Interviewer: The target is an AsnC family protein from Pseudonocardiaceae.

Its sequence is: MISTWGPPQTASWARGDQRPAPPPGPRTGKIGDSLASQGLEGEQLAVQLLEVQDPADFLFGAAGYRLEPGERAVVVHTEVTNKGPIPFVSLPDNYLELITVDGNPIAKAPVSLTSRPPHKIGVQPGETAGGHTVYVLPESTRVVSVRWSPRPEPDERSLTWSLDD

The starting minibinder is: MTEAEAVDLMVEQARKSLRQVKAEGYPDDRLRRYVSRAIDFERNQLSPEALDDYIRRMEAVLREAEAQ

In silico complex, binder last:
């Protein structure tokens, strides 16, 4: 069954007894899935994890970057679609993280690869914007999922793609 | 975009977001965690001067949200 976002059953008012509407649709998936997120301030987003290149070390040599001994590169390709009327005014991958088998998040590296264009700031209403996000992590570290959040909190708005399948 | 412009954007975004998180009934621990995670993400992205400015301004935004 495909769940869609709908309006709350009761009006939101008075602070303290307000409950946000549940996010529409599933918040977990697999590579290739597009998942829906309610951002803050009326944002309505769909995020698709298109590809995870692990390892991606060959891209670093070609770009002239150096990995330290014992490190590897991972590149994640995502698309963000703004389905609502409010501009999403952020880098789409600010809080796009790899999650290790131990549950530890790994944040993006400040690396740009010519062959894997980065995200640009902002996704306008109706727009789909794609980009690549680069990570550097220990070779021995196992990554089990990718997590995306529109903001650092609340966690309830995050999306997760399992890499097992 | 310049570092200063990015910091301005992130601080204003945090002000609006924390106001909404508080209004949705989340406890103040979540506001503090928002700010802590936001700062941690930027430690390796911003110059030392921009990071100091960002931390100071994010702490002020947190206090504003906690007081609402």
């Amino acid at each position: 069954m495909i769940s869609t976002w709908g309006p709350p059953q009761t009006a939101s008012w008075a602070r303290g007894d307000q409950r946000p509407a549940p996010p529409p649709g599933p918040r977990t998936g697999k590579i290739g899935d597009s998942l829906a997120s309610q951002g803050l301030e009326g944002e309505q987003l769909a995020v698709q994890l298109l590809e995870v290149q692990d390892p991606a070390d060959f891209l670093f040599g070609a770009a002239g970057y150096r990995l330290e001994p014992g490190e590897r590169a991972v590149v994640v390709h995502t698309e963000v679609t703004n389905k609502g009327p409010i501009p999403f005014v952020s880098l789409p991958d600010n809080y796009l993280e790899l999650i290790t088998v131990d549950g530890n998040p790994i944040a993006k590296a400040p690396v740009s690869l010519t062959s894997r264009p980065p995200h640009k700031i902002g996704v306008q209403p109706g727009e789909t914007a794609g980009g690549h996000t680069v990570y550097v992590l220990p070779e021995s570290t196992r990554v089990v999922s990718v997590r995306w959040s529109p903001r650092p909190e609340p966690d309830e708005r995050s999306l997760t793609w399992s890499l097992d399948d | 975009m310049t570092e200063a412009e990015a910091v301005d954007l992130m601080v204003e975004q945090a002000r609006k977001s924390l106001r909404q998180v508080k209004a949705e009934g989340y406890p103040d621990d979540r506001l503090r965690r928002y700010v802590s995670r936001a700062i941690d993400f930027e430690r390796n992205q911003l110059s030392p001067e921009a990071l100091d400015d960002y931390i100071r301004r994010m702490e002020a935004v947190l206090r504003e949200a906690e007081a609402q």

Every structure and every change in binding described here is predicted, not measured.

The first step is F41Y, in the binder's second helix. What happens?

Designer: Predicted binding is about the same, so the starting design remains the baseline, the design each swap is made on and compared with. Binder Phe41 rests against target Tyr95 and Ala107. Tyrosine keeps that packing, and its hydroxyl adds a hydrogen bond to target Glu97. The new bond may only repay the cost of taking those polar groups out of water.

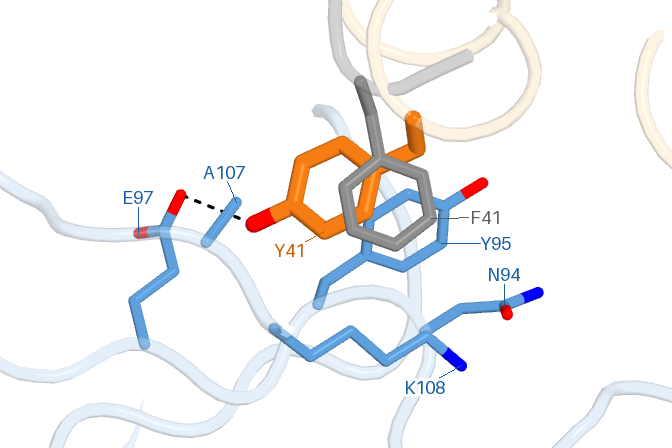
F41Y is shown with the old side chain in gray, the new one in orange, and target residues including Tyr95, Glu97 and Ala107 in blue. Throughout, dashed lines are the polar contacts of just the one model drawn; the text follows the consensus of the predictions, so the two can differ.

Interviewer: What about serine at the same position, F41S?

Designer: Predicted affinity falls steeply, and the variant has no reliable bound pose. Serine is small and polar, so it probably cannot replace the broad surface that the ring offers target Tyr95 and Ala107.

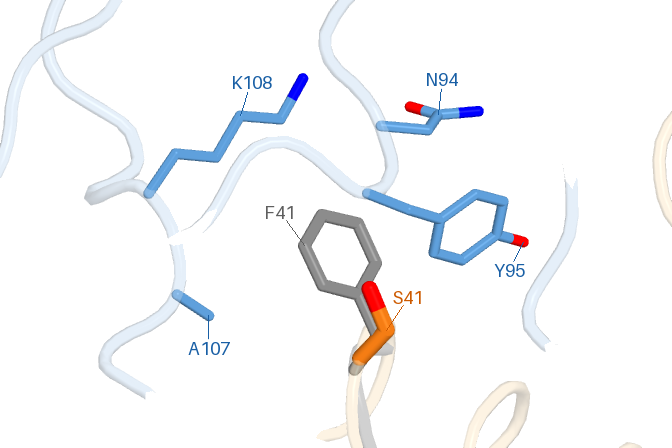
F41S is laid onto the earlier design's pose, near target Tyr95 and Ala107.

Interviewer: How does S17G, in the first helix, fare?

Designer: It is predicted to stabilize the complex and becomes the baseline. Binder Ser17 hydrogen bonds to target Arg151 and, through its backbone, to target Glu41, whereas glycine only grazes target Leu40. Elsewhere, binder Val21 gains packing and Arg37 a salt bridge with target Glu153, while binder Gln13 and Arg33 stop packing against target Arg151 and Glu153, respectively. Removing the side chain may let the neighbors settle into a better fit.

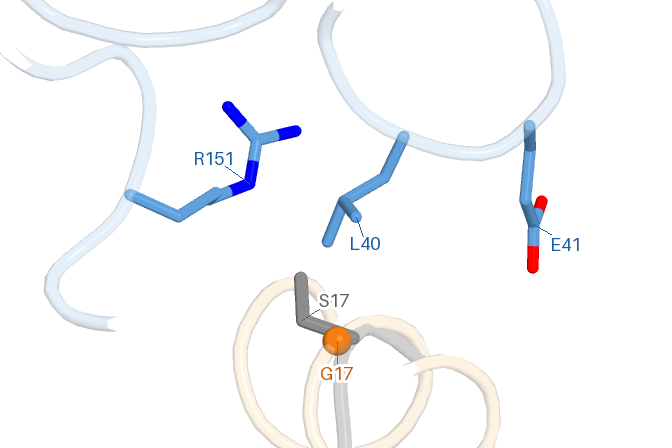
S17G is shown with target Leu40, Glu41 and Arg151.

Interviewer: With Gly17 carried forward, what does F41V do?

Designer: Computed binding goes down sharply. In this baseline, binder Phe41 spans target Tyr95, Glu97 and Ala107, while valine reaches only Asn94 and Tyr95. Binder Gln20 also loses its hydrogen bond to target Glu41, and binder Val21 and Arg30 lose interactions with target Glu153. Being hydrophobic seems insufficient here without the reach and flat face of a ring.

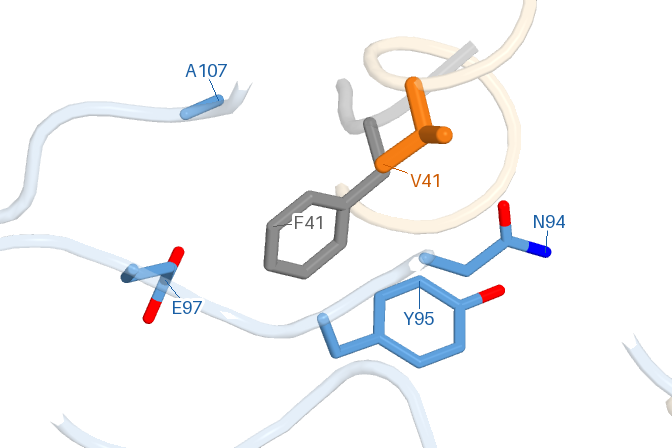
F41V is shown with target Asn94, Tyr95, Glu97 and Ala107.

Interviewer: And V21A, in the first helix?

Designer: Predicted binding is much weaker, and the binder cannot be placed with confidence. Its Val21 lies against target Glu153, whose side chain offers a short hydrocarbon stretch as well as a charge. Alanine is probably too short to reach it.

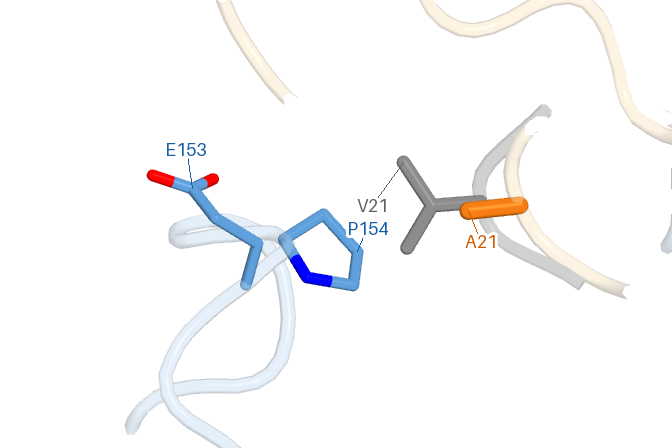
V21A is overlaid on the earlier design's pose, beside target Glu153 and Pro154.

Interviewer: What comes of R33F, in the second helix?

Designer: It is predicted to destabilize the complex severely, leaving the pose uncertain. Binder Arg33 forms salt bridges with Glu153 and Asp155, in an acidic stretch of the target. Phenylalanine is bulky too, but has no positive charge, which likely explains the loss.

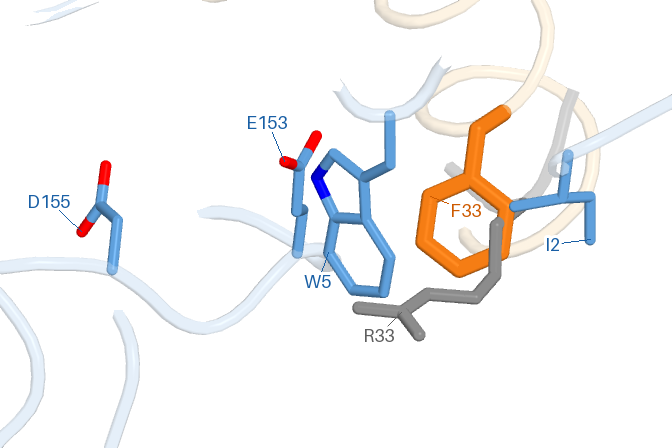
R33F is shown with target Ile2, Trp5, Glu153 and Asp155.

Interviewer: Back at binder position 21, how does V21H do?

Designer: Predicted affinity falls a long way, again with no dependable pose. Histidine is larger and more polar than valine and may fit poorly against target Glu153. Taken with alanine, this suggests a spot suited to a medium-sized nonpolar side chain.

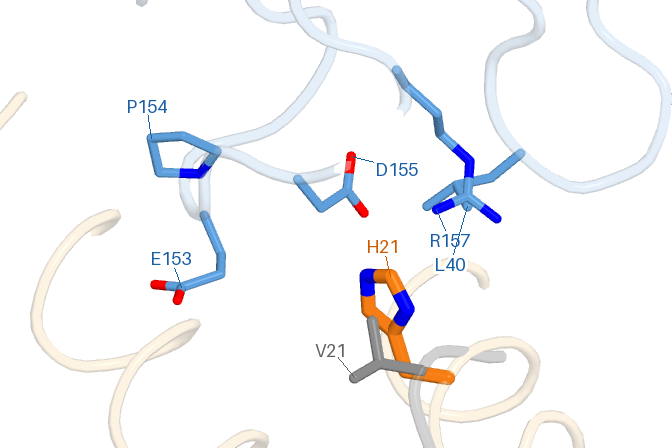
V21H is shown among target Leu40, Glu153, Pro154 and Arg157.

Interviewer: The next step is E24N, further along that helix. What is the result?

Designer: Computed binding goes down heavily, and no trustworthy arrangement emerges. Binder Glu24 makes a salt bridge with target Arg157, a positive residue at the end of the acidic stretch. Asparagine is neutral and shorter, so it presumably lacks both the charge and the reach for that pairing.

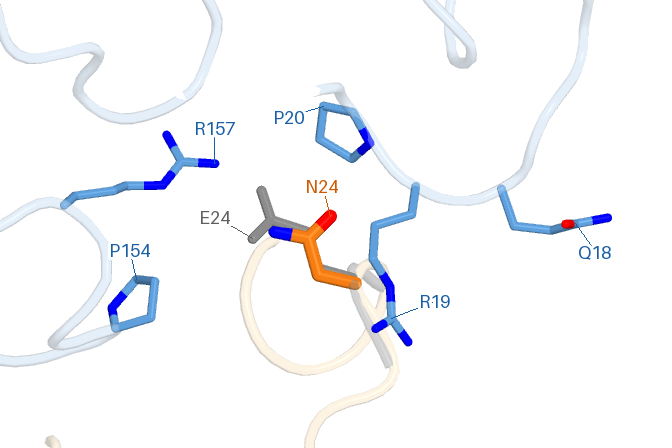
E24N is laid onto the earlier design's pose, near target Arg19, Pro20 and Arg157.

Interviewer: What about R30E, in the second helix?

Designer: Predicted binding is far weaker. Binder Arg30 lies against target Glu153 and forms salt bridges with it and Glu156, while glutamate merely brushes target Pro154. The binder shifts, and its Met1, Gln20 and Val21 lose contacts with target Ile121, Glu41 and Glu153, respectively. New packing against target Pro154 and Asn94 does not compensate. Repulsion from the acidic stretch is a likely cause.

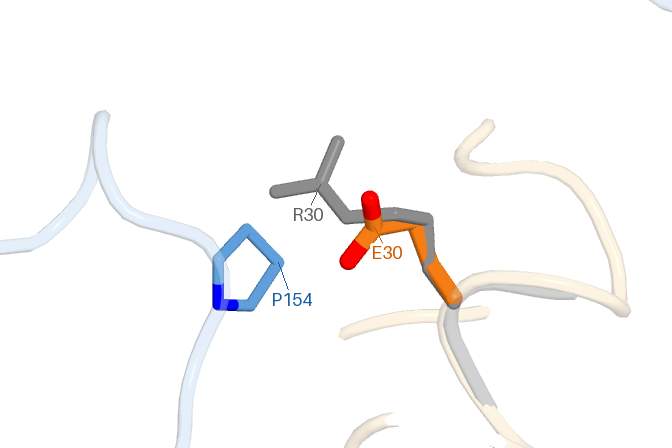
R30E is shown near target Pro154, with the old binder laid onto the new pose.

Interviewer: A turn along that helix, what does Y34Q do?

Designer: It is predicted to destabilize the complex greatly, and the binding mode becomes unclear. Binder Tyr34 lies across target Arg151, Pro152 and Glu153. Aromatic rings often pack well against proline and arginine, and a flexible glutamine probably cannot supply the same surface.

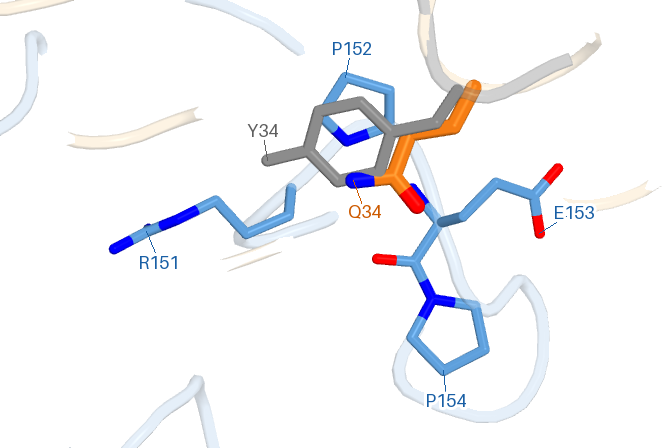
Y34Q is overlaid on the earlier design's pose, beside target Arg151, Pro152 and Glu153.

Interviewer: How about Q45Y, in the loop after the second helix?

Designer: Predicted affinity falls sharply. Like glutamine, tyrosine hydrogen bonds to the backbone of target Lys108 and sits against Pro110, so the local contacts do not explain the result. Farther away, target Glu153 loses its interactions with binder Val21 and Arg37 and gains packing from Arg33, but whether that is the cause is unclear.

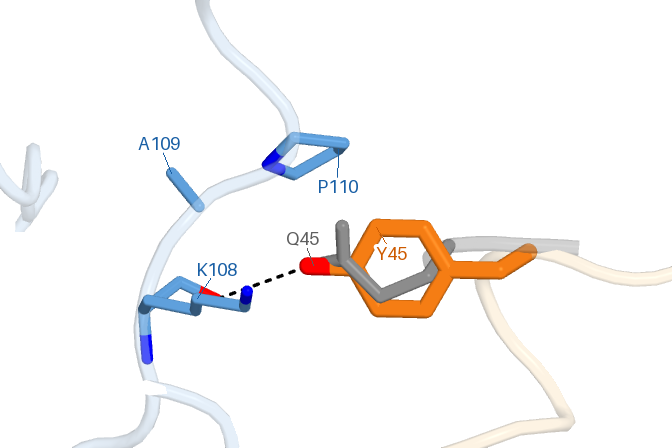
Q45Y is shown with target Lys108, Ala109 and Pro110.

Interviewer: What happens with M1V, at the binder's N-terminus?

Designer: Computed binding goes up, and Val1 joins Gly17 in the baseline. Both methionine and valine make nonpolar contact with target Ile121. The visible gains lie elsewhere: binder Asn44 now hydrogen bonds to the backbone of target Lys108, and binder Gln45 packs against that lysine. The more compact valine may allow the binder's loop to sit closer.

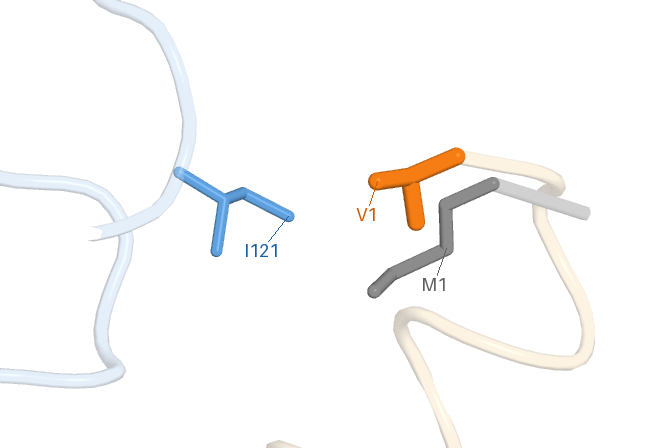
M1V is shown next to target Ile121.

Interviewer: On that baseline, what does K16I do in the first helix?

Designer: Predicted binding is much weaker. Binder Lys16 leans on target Leu40, whereas isoleucine meets target Glu41. Binder Arg37 gains packing with target Pro152, but binder Gln20 loses its hydrogen bond, and binder Arg30 and Phe41 lose packing with target Glu153 and Ala107, respectively. A flexible, positive side chain may suit this leucine and glutamate pair better than a branched, nonpolar one.

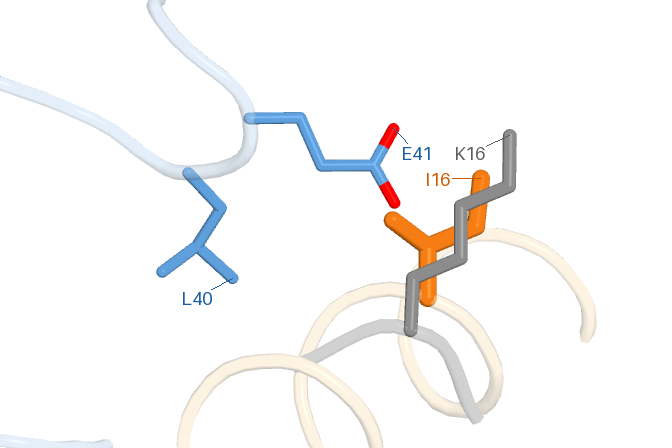
K16I is shown with target Leu40 and Glu41.

Interviewer: Returning to binder position 34, what about Y34F?

Designer: Predicted affinity falls steeply, with no convincing pose. The swap removes only the hydroxyl, so a ring alone appears insufficient against target Arg151, Pro152 and Glu153. The baseline shows no hydrogen bond from that hydroxyl, and the contacts leave its importance unexplained.

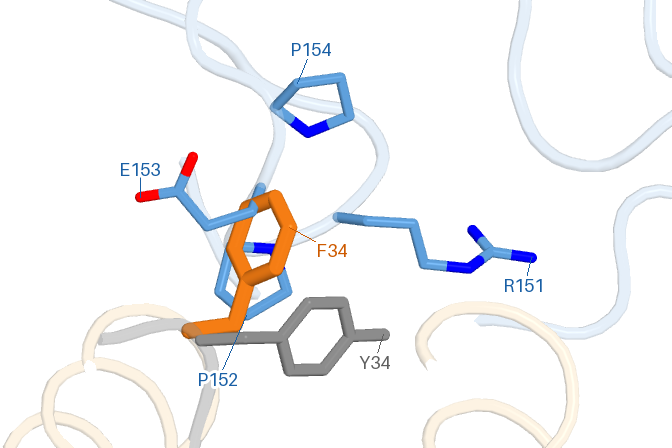
Y34F is laid onto the earlier design's pose, beside target Arg151, Pro152 and Glu153.

Interviewer: And Q20L, in the first helix?

Designer: This swap is predicted to destabilize the complex substantially. Binder Gln20 rests against target Leu40 and hydrogen bonds to the backbone of Glu41. Leucine touches both but cannot make that bond. Although binder Arg37 gains packing with target Pro152, binder Gln13, Arg33 and Asn44 lose polar links to target Arg151, Asp155 and Lys108, respectively. The glutamine amide may help hold the wider interface in register.

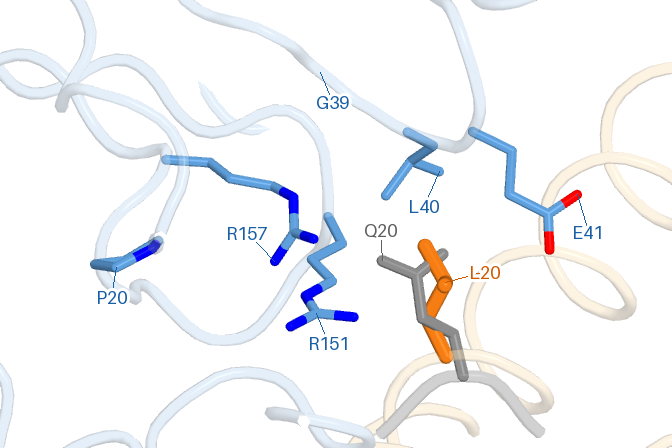
Q20L is shown among target Gly39, Leu40, Glu41 and Arg151.

Interviewer: What does A38F do in the second helix?

Designer: Computed binding goes down a great deal, and the binder's placement is unreliable. Its Ala38 only just reaches target Pro152. That light contact need not mean there is room to fill, and a phenyl ring probably crowds the target or neighboring binder side chains.

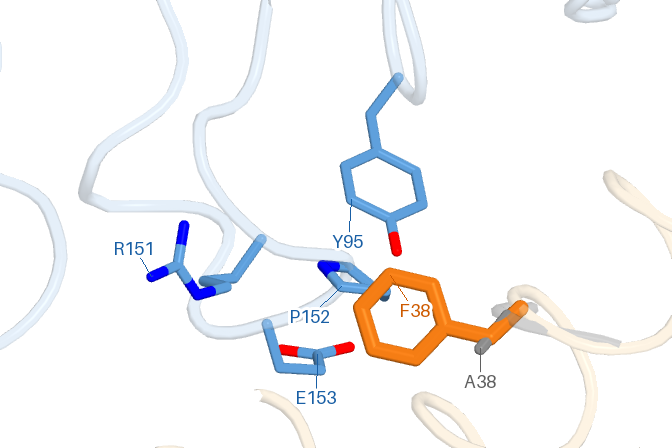
A38F is overlaid on the earlier design's pose, near target Tyr95, Arg151 and Pro152.

Interviewer: How does F41V fare now that the binder carries Val1?

Designer: Predicted binding is again far weaker. Valine contacts target Asn94 and Tyr95, giving up the ring's contacts with Glu97 and Ala107. The pose shifts: binder Leu9 leaves target Val89, binder Gln20 loses its hydrogen bond, and binder Arg37 trades its salt bridge with target Glu153 for packing against Pro152. The preference for a ring seems to hold in both backgrounds.

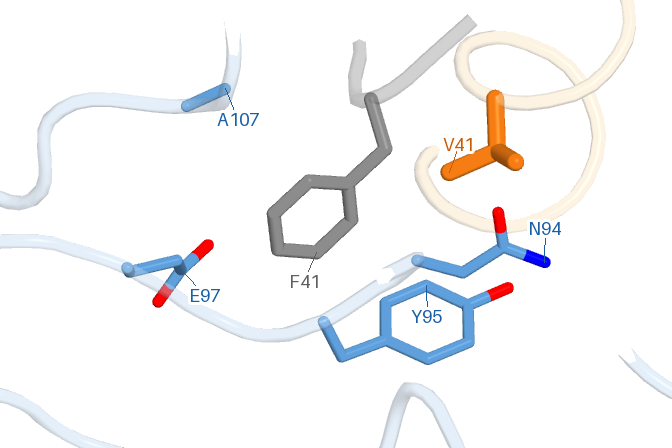
F41V is shown beside target Asn94, Tyr95, Glu97 and Ala107.

Interviewer: What about Q45E, back in the loop?

Designer: Predicted affinity falls sharply. Binder Gln45 hydrogen bonds to the backbone of target Lys108 and packs against Lys108 and Pro110, while glutamate scarcely reaches Pro110. Binder Asn44 also loses its bond to that backbone, and binder Arg37 its salt bridge to target Glu153, despite new packing at target Pro152 and Asn94. Glutamate's charged side chain cannot donate a hydrogen bond, which may matter here, though Q45Y shows that keeping the bond is not enough.

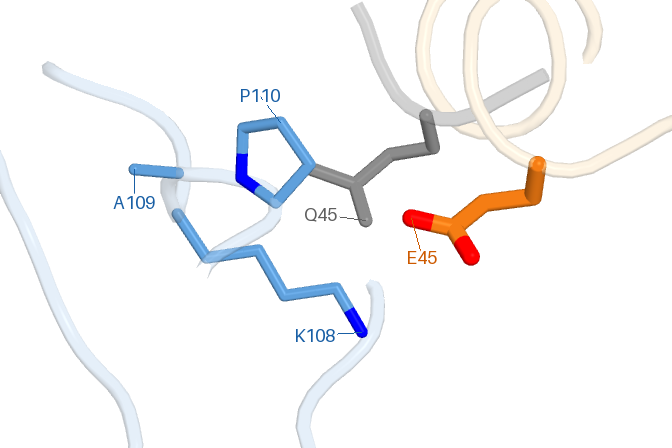
Q45E is shown with target Lys108, Ala109 and Pro110.

Interviewer: Which design comes out best overall?

Designer: The one carrying M1V+S17G. Its predicted binding is far stronger than the starting design's, and its interface is modelled with confidence.

Its sequence is: VTEAEAVDLMVEQARKGLRQVKAEGYPDDRLRRYVSRAIDFERNQLSPEALDDYIRRMEAVLREAEAQ

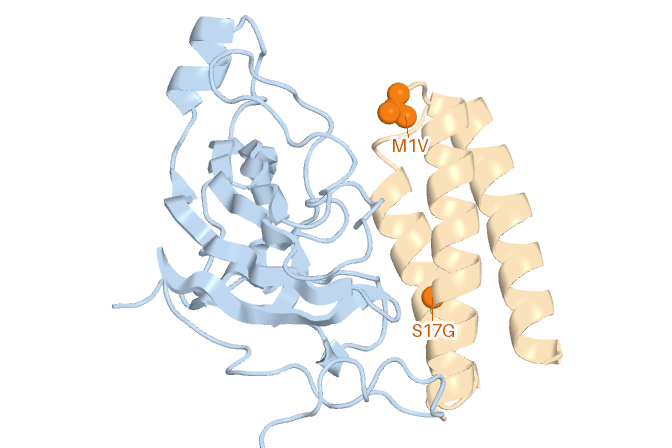
The whole final complex is shown with the target in pale blue, the binder in pale orange, and the M1V+S17G changes as orange spheres.

Interviewer: What does this target want from a binder?

Designer: The predictions favor matched charges along the target's stretch from Glu153 to Arg157. Binder Arg30, Arg33 and Arg37 face its acidic residues, and binder Glu24 pairs with Arg157, although the case for Arg37 rests on contacts alone. They also favor aromatic anchors: tyrosine at binder position 34, over target Arg151 to Glu153, and phenylalanine or tyrosine at position 41, against target Tyr95 and Ala107.

Around these, the preferred binder residues are compact: glycine at 17, alanine at 38, valine at 21 against target Glu153, and valine at 1 against target Ile121. Binder Gln20 and Gln45 supply hydrogen bonds to the target's backbone, and binder Lys16 lies against target Leu40.

The predictions argue against removing or reversing the paired charges, replacing the rings with smaller side chains, dropping the hydroxyl of binder Tyr34, shrinking position 21, or adding bulk at 21 or 38. They also disfavor trading binder Lys16 or Gln20 for a branched hydrophobic residue, or Gln45 for an acidic or aromatic one.